The target is a polyketide cyclase from Micrococcaceae.

Target sequence: MNEPQAQTHTAEKSVSASGFVAASPHALYEYLRDPRNQAAVDGSGMIRAASADPGSEGEAVQGALDSEGQVFVMDMLWTDGTTKYQVENTVTRIGDDGIEWLVADYGNDPQGWRWGWLFETAEGGTSVTNYCDWSDITDPKVLEAKGFPVVDPEKIAVTVRNLQERFS

Starting minibinder sequence: VSFEEFDFDSDDFDELIAEFRDHAVIREVARLLAKMPPPGGPADERIQRRLQRSLFLALRGARRAQ

The two are predicted to dock like this:
Amino acid sequence: MNEPQAQTHTAEKSVSASGFVAASPHALYEYLRDPRNQAAVDGSGMIRAASADPGSEGEAVQGALDSEGQVFVMDMLWTDGTTKYQVENTVTRIGDDGIEWLVADYGNDPQGWRWGWLFETAEGGTSVTNYCDWSDITDPKVLEAKGFPVVDPEKIAVTVRNLQERFS
Amino acid sequence: VSFEEFDFDSDDFDELIAEFRDHAVIREVARLLAKMPPPGGPADERIQRRLQRSLFLALRGARRAQ
Repeated sequence: MNEPQAQTHTAEKSVSASGFVAASPHALYEYLRDPRNQAAVDGSGMIRAASADPGSEGEAVQGALDSEGQVFVMDMLWTDGTTKYQVENTVTRIGDDGIEWLVADYGNDPQGWRWGWLFETAEGGTSVTNYCDWSDITDPKVLEAKGFPVVDPEKIAVTVRNLQERFS
Repeated sequence: VSFEEFDFDSDDFDELIAEFRDHAVIREVARLLAKMPPPGGPADERIQRRLQRSLFLALRGARRAQ
């Protein structure tokens, strides 16, 4: 009955996967606020590592995040499996209820899409959602050029399952 | 108010910076912004906007925590 431990969801302007994790919302916040741990559970294949790069203006933090407005750099691999790049992520929400950030190619403005985590208290743990949301992109030509969703929801489900295994 | 509507040249902004001077992120980003020379073109404007966005978000988060 519970063979798939993570359920995918596709909406008009977002994709996500959700599942139960046997840890409190605070424990998940403490784990995932460290970008190295986000890299460790990533199932998309796009995160190579949390980067030590200080950011394009020296503003990137190294280590665990604790505040909106913080920037962290990730080393990325594009969906072609070969193109390496970096992103500068700006935290827009962080706490026991989740973590969210705006994504920008290194040195550039964010283009209006977000990734994040939602933590909802459940009996014995947390209902966790990992999501990508592009609802803030209003230009149809940009939307067509990007080809959202970039990450297949089933790969987001892999991330959720990896997190479940980490806390099992 | 949105980031696009936020007035970084206002007396209200100055008061917010002073109120949150002990907030590490607000202090550091405000320091970086204060050291910037005036923007000389679109690339400089992008850099300024990026730092302003970080500061706006940090101020918003700090106010919500009160």

All structures and binding changes described here are computed predictions, not laboratory measurements.

## Candidate 1

Q: What does editing binder Arg53 to Lys, in helix 3, do?

A: It is predicted to impair binding. Lysine keeps the positive charge, but neither this candidate nor the starting baseline docks reliably, so contacts cannot explain the difference.

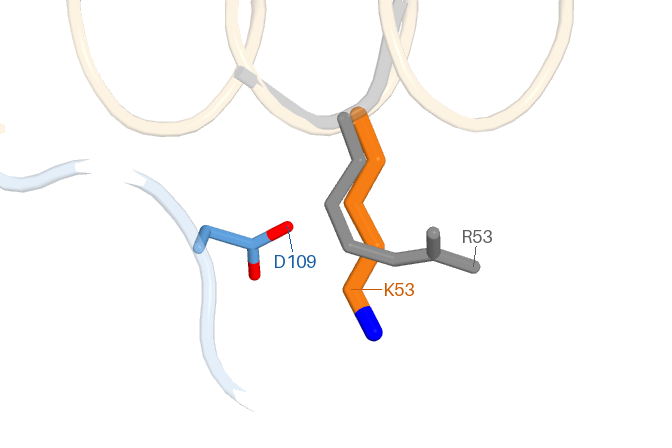
Arg53 to Lys near target Asp109, with the old side chain gray, the new one orange and target residues blue. Dashes in these pictures mark polar contacts in a single prediction; the text follows the consensus of the predictions, so the two can differ.

## Candidate 2

Q: How does the binder fare with Arg46 to Lys and Arg50 to Lys, both in helix 3?

A: Predicted binding is reduced. Both side chains become shorter while staying positive. The binder's placement remains uncertain, and neither edit can be singled out.

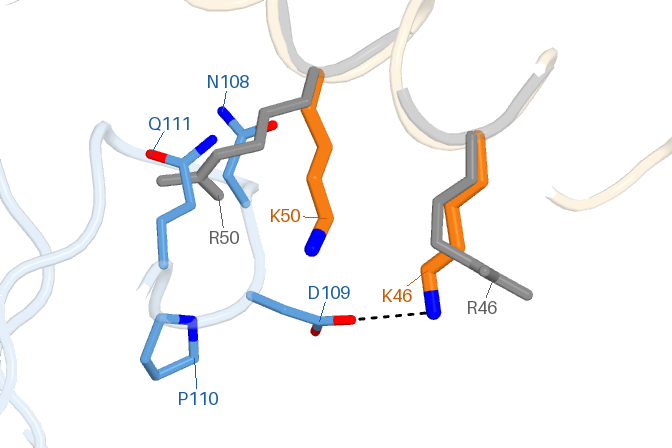
Arg46 to Lys and Arg50 to Lys, with target Asn108, Asp109, Pro110 and Gln111.

## Candidate 3

Q: What about Arg50 to His with Arg60 to Pro, in the same helix?

A: The pair is expected to reduce affinity. It removes positive charge, and proline tends to disrupt helices, but without a dependable complex either explanation is conjecture.

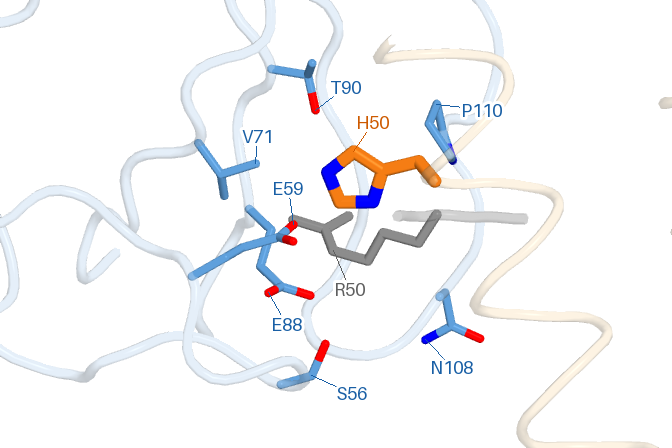
Arg50 to His, with target residues including Ser56, Glu59 and Glu88.

## Candidate 4

Q: What follows from editing binder Arg53 to Val?

A: Predicted binding is reduced. Valine is uncharged and less suited to helices than arginine, though there is still no trustworthy interface to interpret.

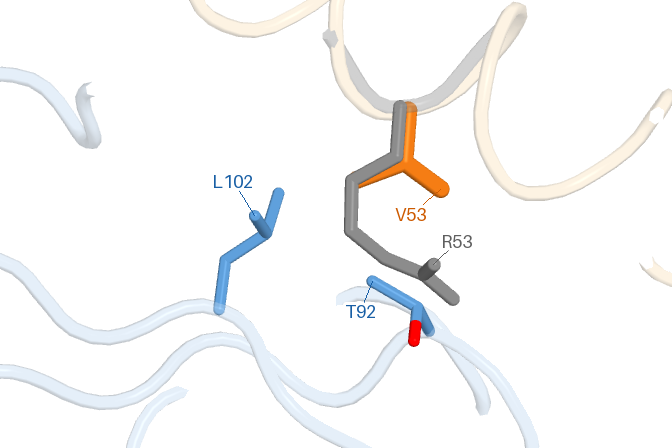
Arg53 to Val, with target Thr92 and Leu102.

## Candidate 5

Q: How does Val25 to Ile, in binder helix 2, combine with Arg53 to His?

A: Together they are predicted to impair binding. The docking is again too uncertain to show why, and the starting sequence remains the baseline.

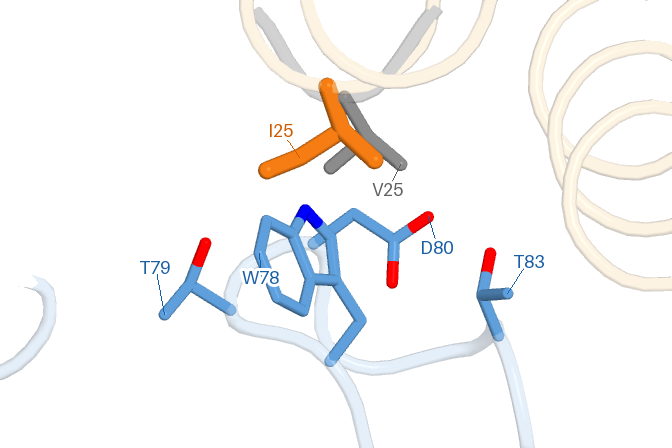
Val25 to Ile, with target Trp78, Thr79, Asp80 and Thr83.

## Candidate 6

Q: What happens with Leu32 to Lys in binder helix 2 and Leu51 to His in helix 3?

A: Predicted binding is greatly improved. The binder now settles into a defined position, with both new side chains resting against target Glu59 and Lys32 forming a salt bridge to it. Polar partners probably suit this acidic loop residue better than two greasy leucines do. Both edits enter the baseline.

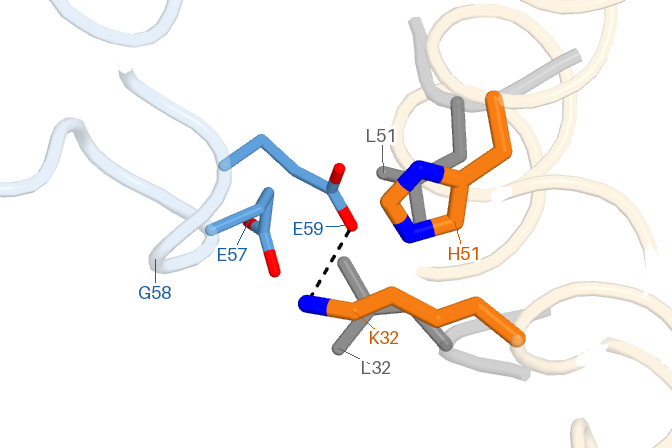
Leu32 to Lys and Leu51 to His, with target Glu57, Gly58 and Glu59.

## Candidate 7

Q: On this baseline, what does binder Arg53 to Glu do?

A: It is expected to reduce affinity sharply. Arginine lies against target Pro110, whereas the glutamate version has no reliable placement. A negative charge near target Asp109 may be repelled.

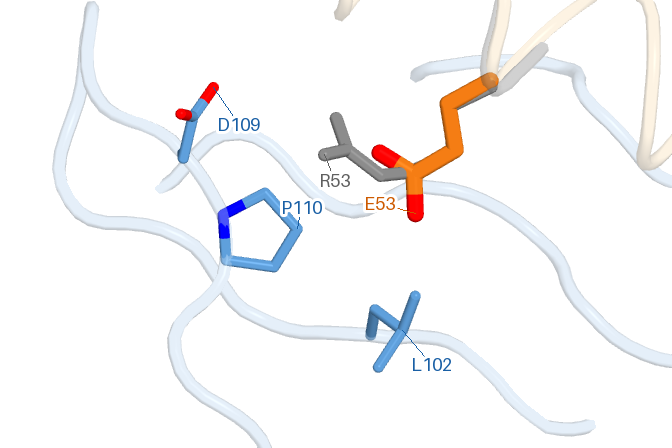
Arg53 to Glu, with target Leu102, Asp109 and Pro110.

## Candidate 8

Q: And binder Arg60 to Tyr, further along helix 3?

A: Predicted binding is greatly reduced. Arg60 hydrogen-bonds to the backbone of target Thr92, in a strand, and with tyrosine the whole docking becomes uncertain. A rigid ring probably cannot reproduce arginine's flexible reach to that backbone.

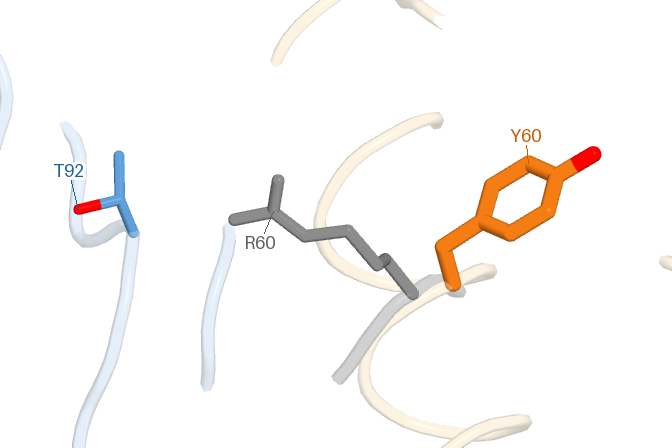
Arg60 to Tyr, with target Thr92.

## Candidate 9

Q: What comes of Phe13 to Ala, in binder helix 1?

A: It is predicted to improve binding. Neither side chain touches the target consistently, but binder Arg50 gains packing against target Glu59. The effect seems indirect, perhaps a shift in how the helices sit once the bulky ring is gone. Ala13 joins the baseline.

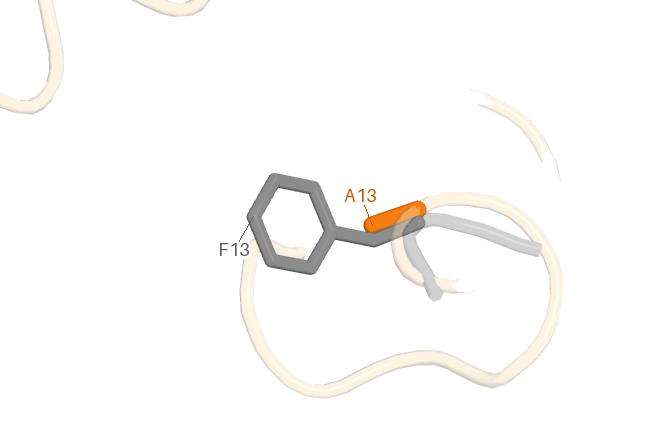
Phe13 to Ala, with no target residue near enough to draw.

## Candidate 10

Q: How do Arg46 to Lys and Gly61 to Leu, both in binder helix 3, play out?

A: They are predicted to impair binding severely. In the baseline, Arg46 hydrogen-bonds to the backbone of target Gly107 and leans on Asp109, while Gly61 grazes target Glu68. The edited binder finds no definite position. Lysine may fall short or leucine may crowd the target, and their effects cannot be separated.

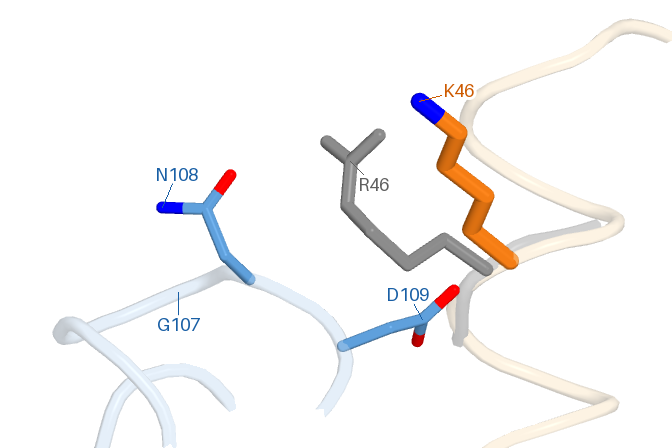
Arg46 to Lys, with target Gly107, Asn108 and Asp109.

## Candidate 11

Q: What about His23 to Ser, in a binder loop, together with Arg50 to Tyr?

A: Predicted binding is greatly reduced, and the complex is no longer well defined. In the baseline, His23 hydrogen-bonds to target Ser67. Arg50 hydrogen-bonds to target Ser56, lies against Glu57 and Glu59, and forms salt bridges with Glu59 and Glu88. Neutral tyrosine cannot supply those bridges, a plausible cause, although the loop edit may also contribute.

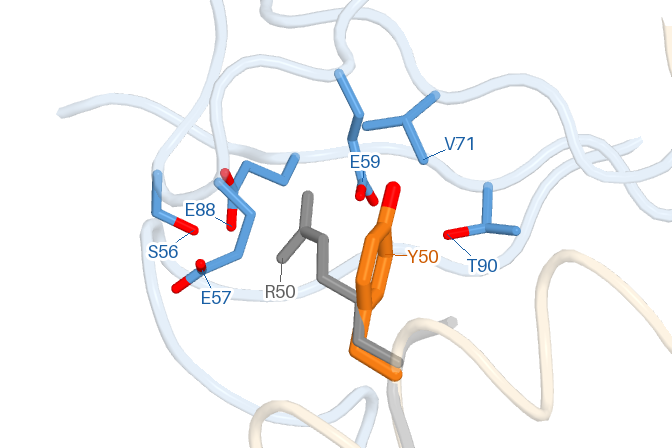
Arg50 to Tyr, with target residues including Ser56, Glu57, Glu59 and Glu88.

## Candidate 12

Q: What if His51 to Leu restores the binder's starting residue while Lys32 stays?

A: This is expected to reduce affinity greatly. Histidine's hydrogen bond to target Glu59 disappears, and leucine makes no lasting contact. Binder Arg50 also loses its packing against Glu59, and a new hydrogen bond from the binder's Gly61 backbone to target Glu68 does not compensate. This single edit shows that His51 matters to the prediction even with Lys32 present.

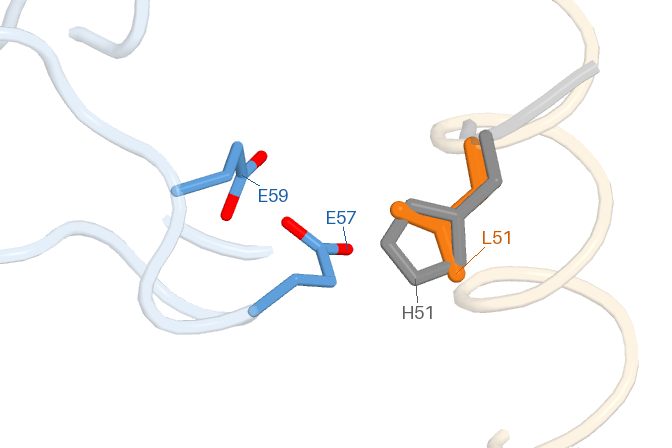
His51 to Leu, with target Glu57 and Glu59.

## Candidate 13

Q: How does binder Arg53 to Val fare on the current baseline?

A: It is predicted to impair binding heavily. The baseline's contact with target Pro110 gives way to an uncertain docking. Valine carries no negative charge, so repulsion cannot be the whole story at this position, and arginine's length and charged tip probably both count.

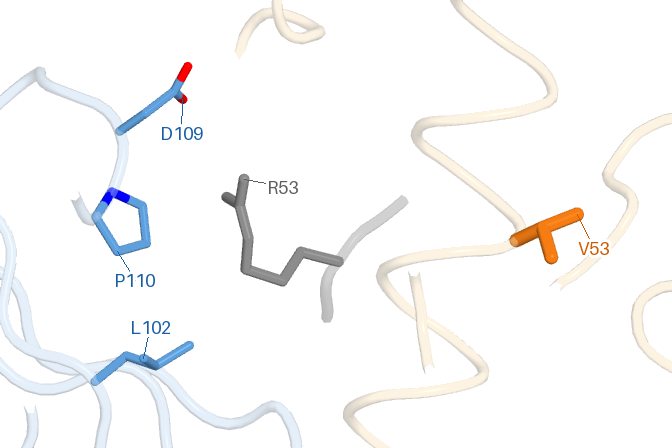
Arg53 to Val, with target Leu102, Asp109 and Pro110.

## Candidate 14

Q: What is the effect of Ser54 to Ala, in binder helix 3?

A: Predicted binding is greatly reduced. Alanine still sits against target Gly69 but lacks the hydroxyl that hydrogen-bonds to its backbone. That bond appears important, since a new one from binder Arg50 to the backbone of target Asn108 does not offset the loss.

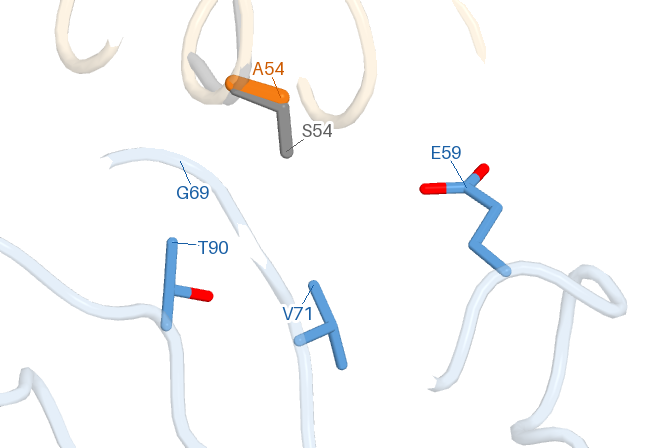
Ser54 to Ala, with target Glu59, Gly69, Val71 and Thr90.

## Candidate 15

Q: What does binder Arg46 to Tyr do on its own?

A: It is expected to reduce affinity steeply. Arginine contacts the target loop at Gly107 and Asp109, while the tyrosine version cannot be placed reliably. The large neutral ring may fit that loop poorly.

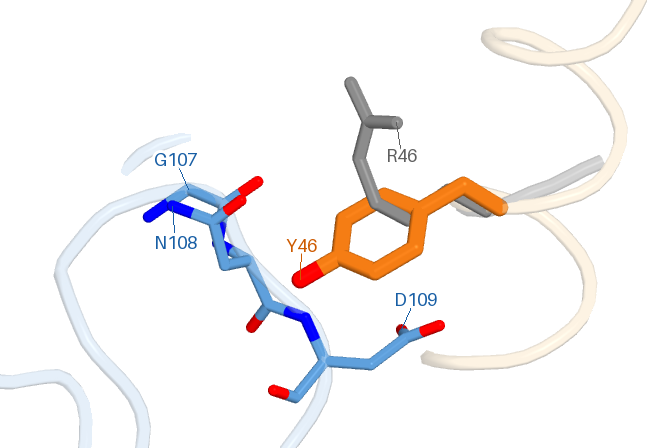
Arg46 to Tyr, with target Gly107, Asn108 and Asp109.

## Candidate 16

Q: And Leu57 to Tyr, in binder helix 3?

A: It is expected to enhance affinity. Leucine touches target Glu68, Gly69 and Thr92, whereas tyrosine keeps only Thr92. Binder Val25 and Arg50 also lose packing against target Gln70 and Glu57, respectively. The flat ring may suit the strand surface, but the contacts do not explain the gain. Tyr57 enters the baseline.

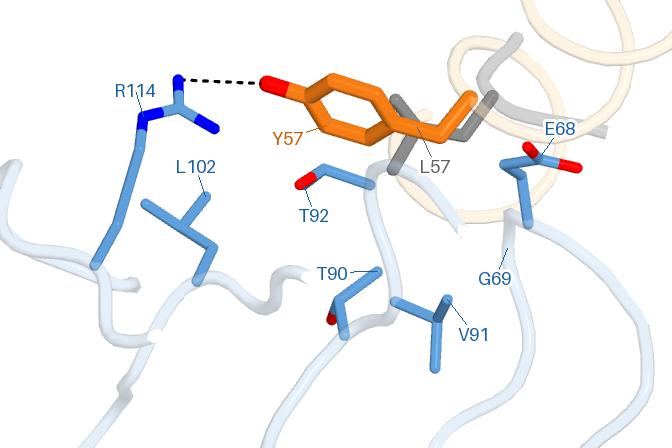
Leu57 to Tyr, with target residues including Glu68, Gly69 and Thr92.

## Candidate 17

Q: How does the binder respond to the neighboring edits Arg46 to His and Ile47 to Leu?

A: Predicted binding is about unchanged. In this baseline Arg46 only brushes target Gly107, Asn108 and Asp109. Histidine rests against the first two and hydrogen-bonds to target Glu88, while leucine keeps isoleucine's contact with target Glu57. Binder Val25 and Arg49 gain packing against target Gln70 and Asp109, and binder Arg50 gains a salt bridge to target Asp53. These extra contacts bring no clear benefit, and the baseline stays.

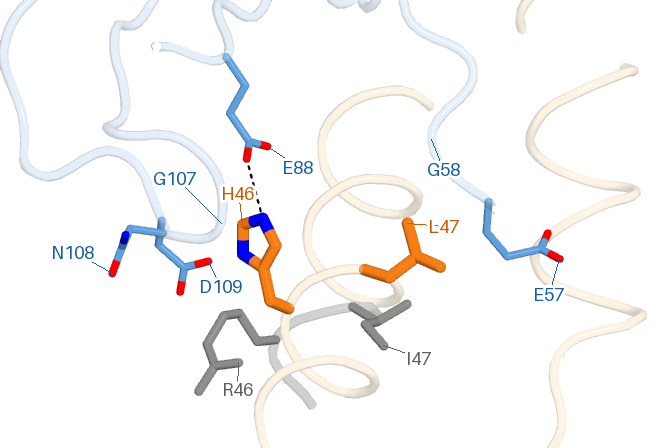
Arg46 to His and Ile47 to Leu, with target residues including Glu57, Glu88, Gly107 and Asn108.

## Candidate 18

Q: What happens with Arg64 to Lys, near the end of binder helix 3?

A: Predicted binding is essentially unchanged. Both side chains skim target Arg93, lysine also grazes target Asp97, and binder His51 gains contact with target Glu57. This peripheral position probably contributes little, and the edit is not kept.

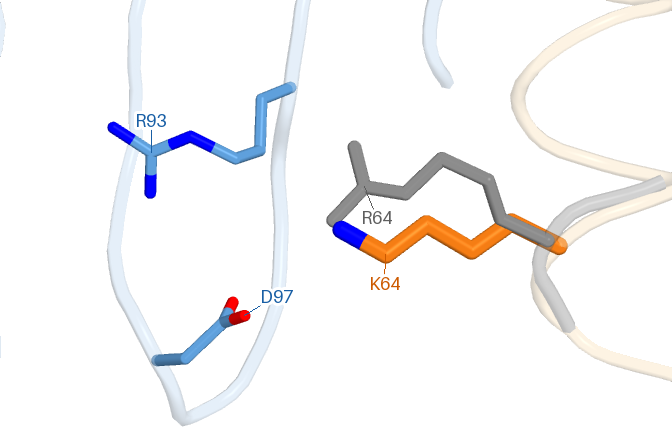
Arg64 to Lys, with target Arg93 and Asp97.

## What the predictions favor

The best-ranked design is candidate 16, carrying Phe13 to Ala, Leu32 to Lys, Leu51 to His and Leu57 to Tyr. Its predicted binding is greatly improved over the start.

Final sequence: VSFEEFDFDSDDADELIAEFRDHAVIREVARKLAKMPPPGGPADERIQRRHQRSLFYALRGARRAQ

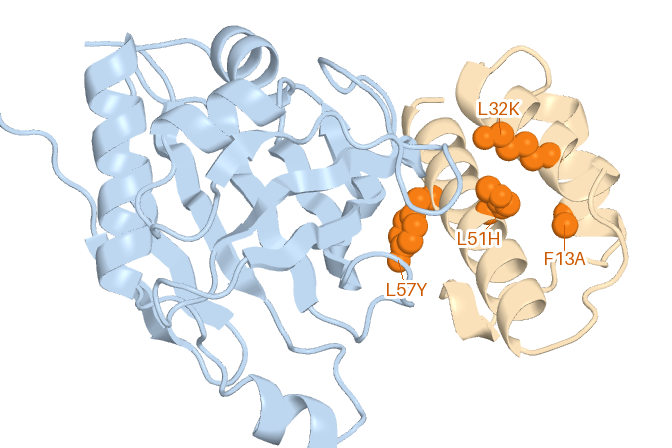
The final complex, with the target pale blue, the binder pale orange and side chains that differ from the start as orange spheres.

The predictions favor a helix that presents positive side chains to an acidic surface. On binder helix 3, Arg50 forms salt bridges with target Glu59 and Glu88, while Arg49 and Arg53 pair with target Asp109. Binder Ser54 and Arg60 supply a short and a long hydrogen-bonding side chain for the target backbone at Gly69 and Thr92. Binder Ile47, Arg53 and Tyr57 add packing against target Glu57, Pro110 and Thr92, respectively.

Elsewhere on the binder, the predictions prefer histidine to leucine at position 51 and alanine to phenylalanine at 13, although neither is among the final design's main contacts. Lys32 is never tested alone. Position 64 tolerates lysine, and positions 46 and 47 accept histidine and leucine together. The predictions argue against replacing Arg53, removing the Ser54 hydroxyl or placing tyrosine at 46 or 60. They also favor keeping Arg50, though its replacements are only tested alongside other edits.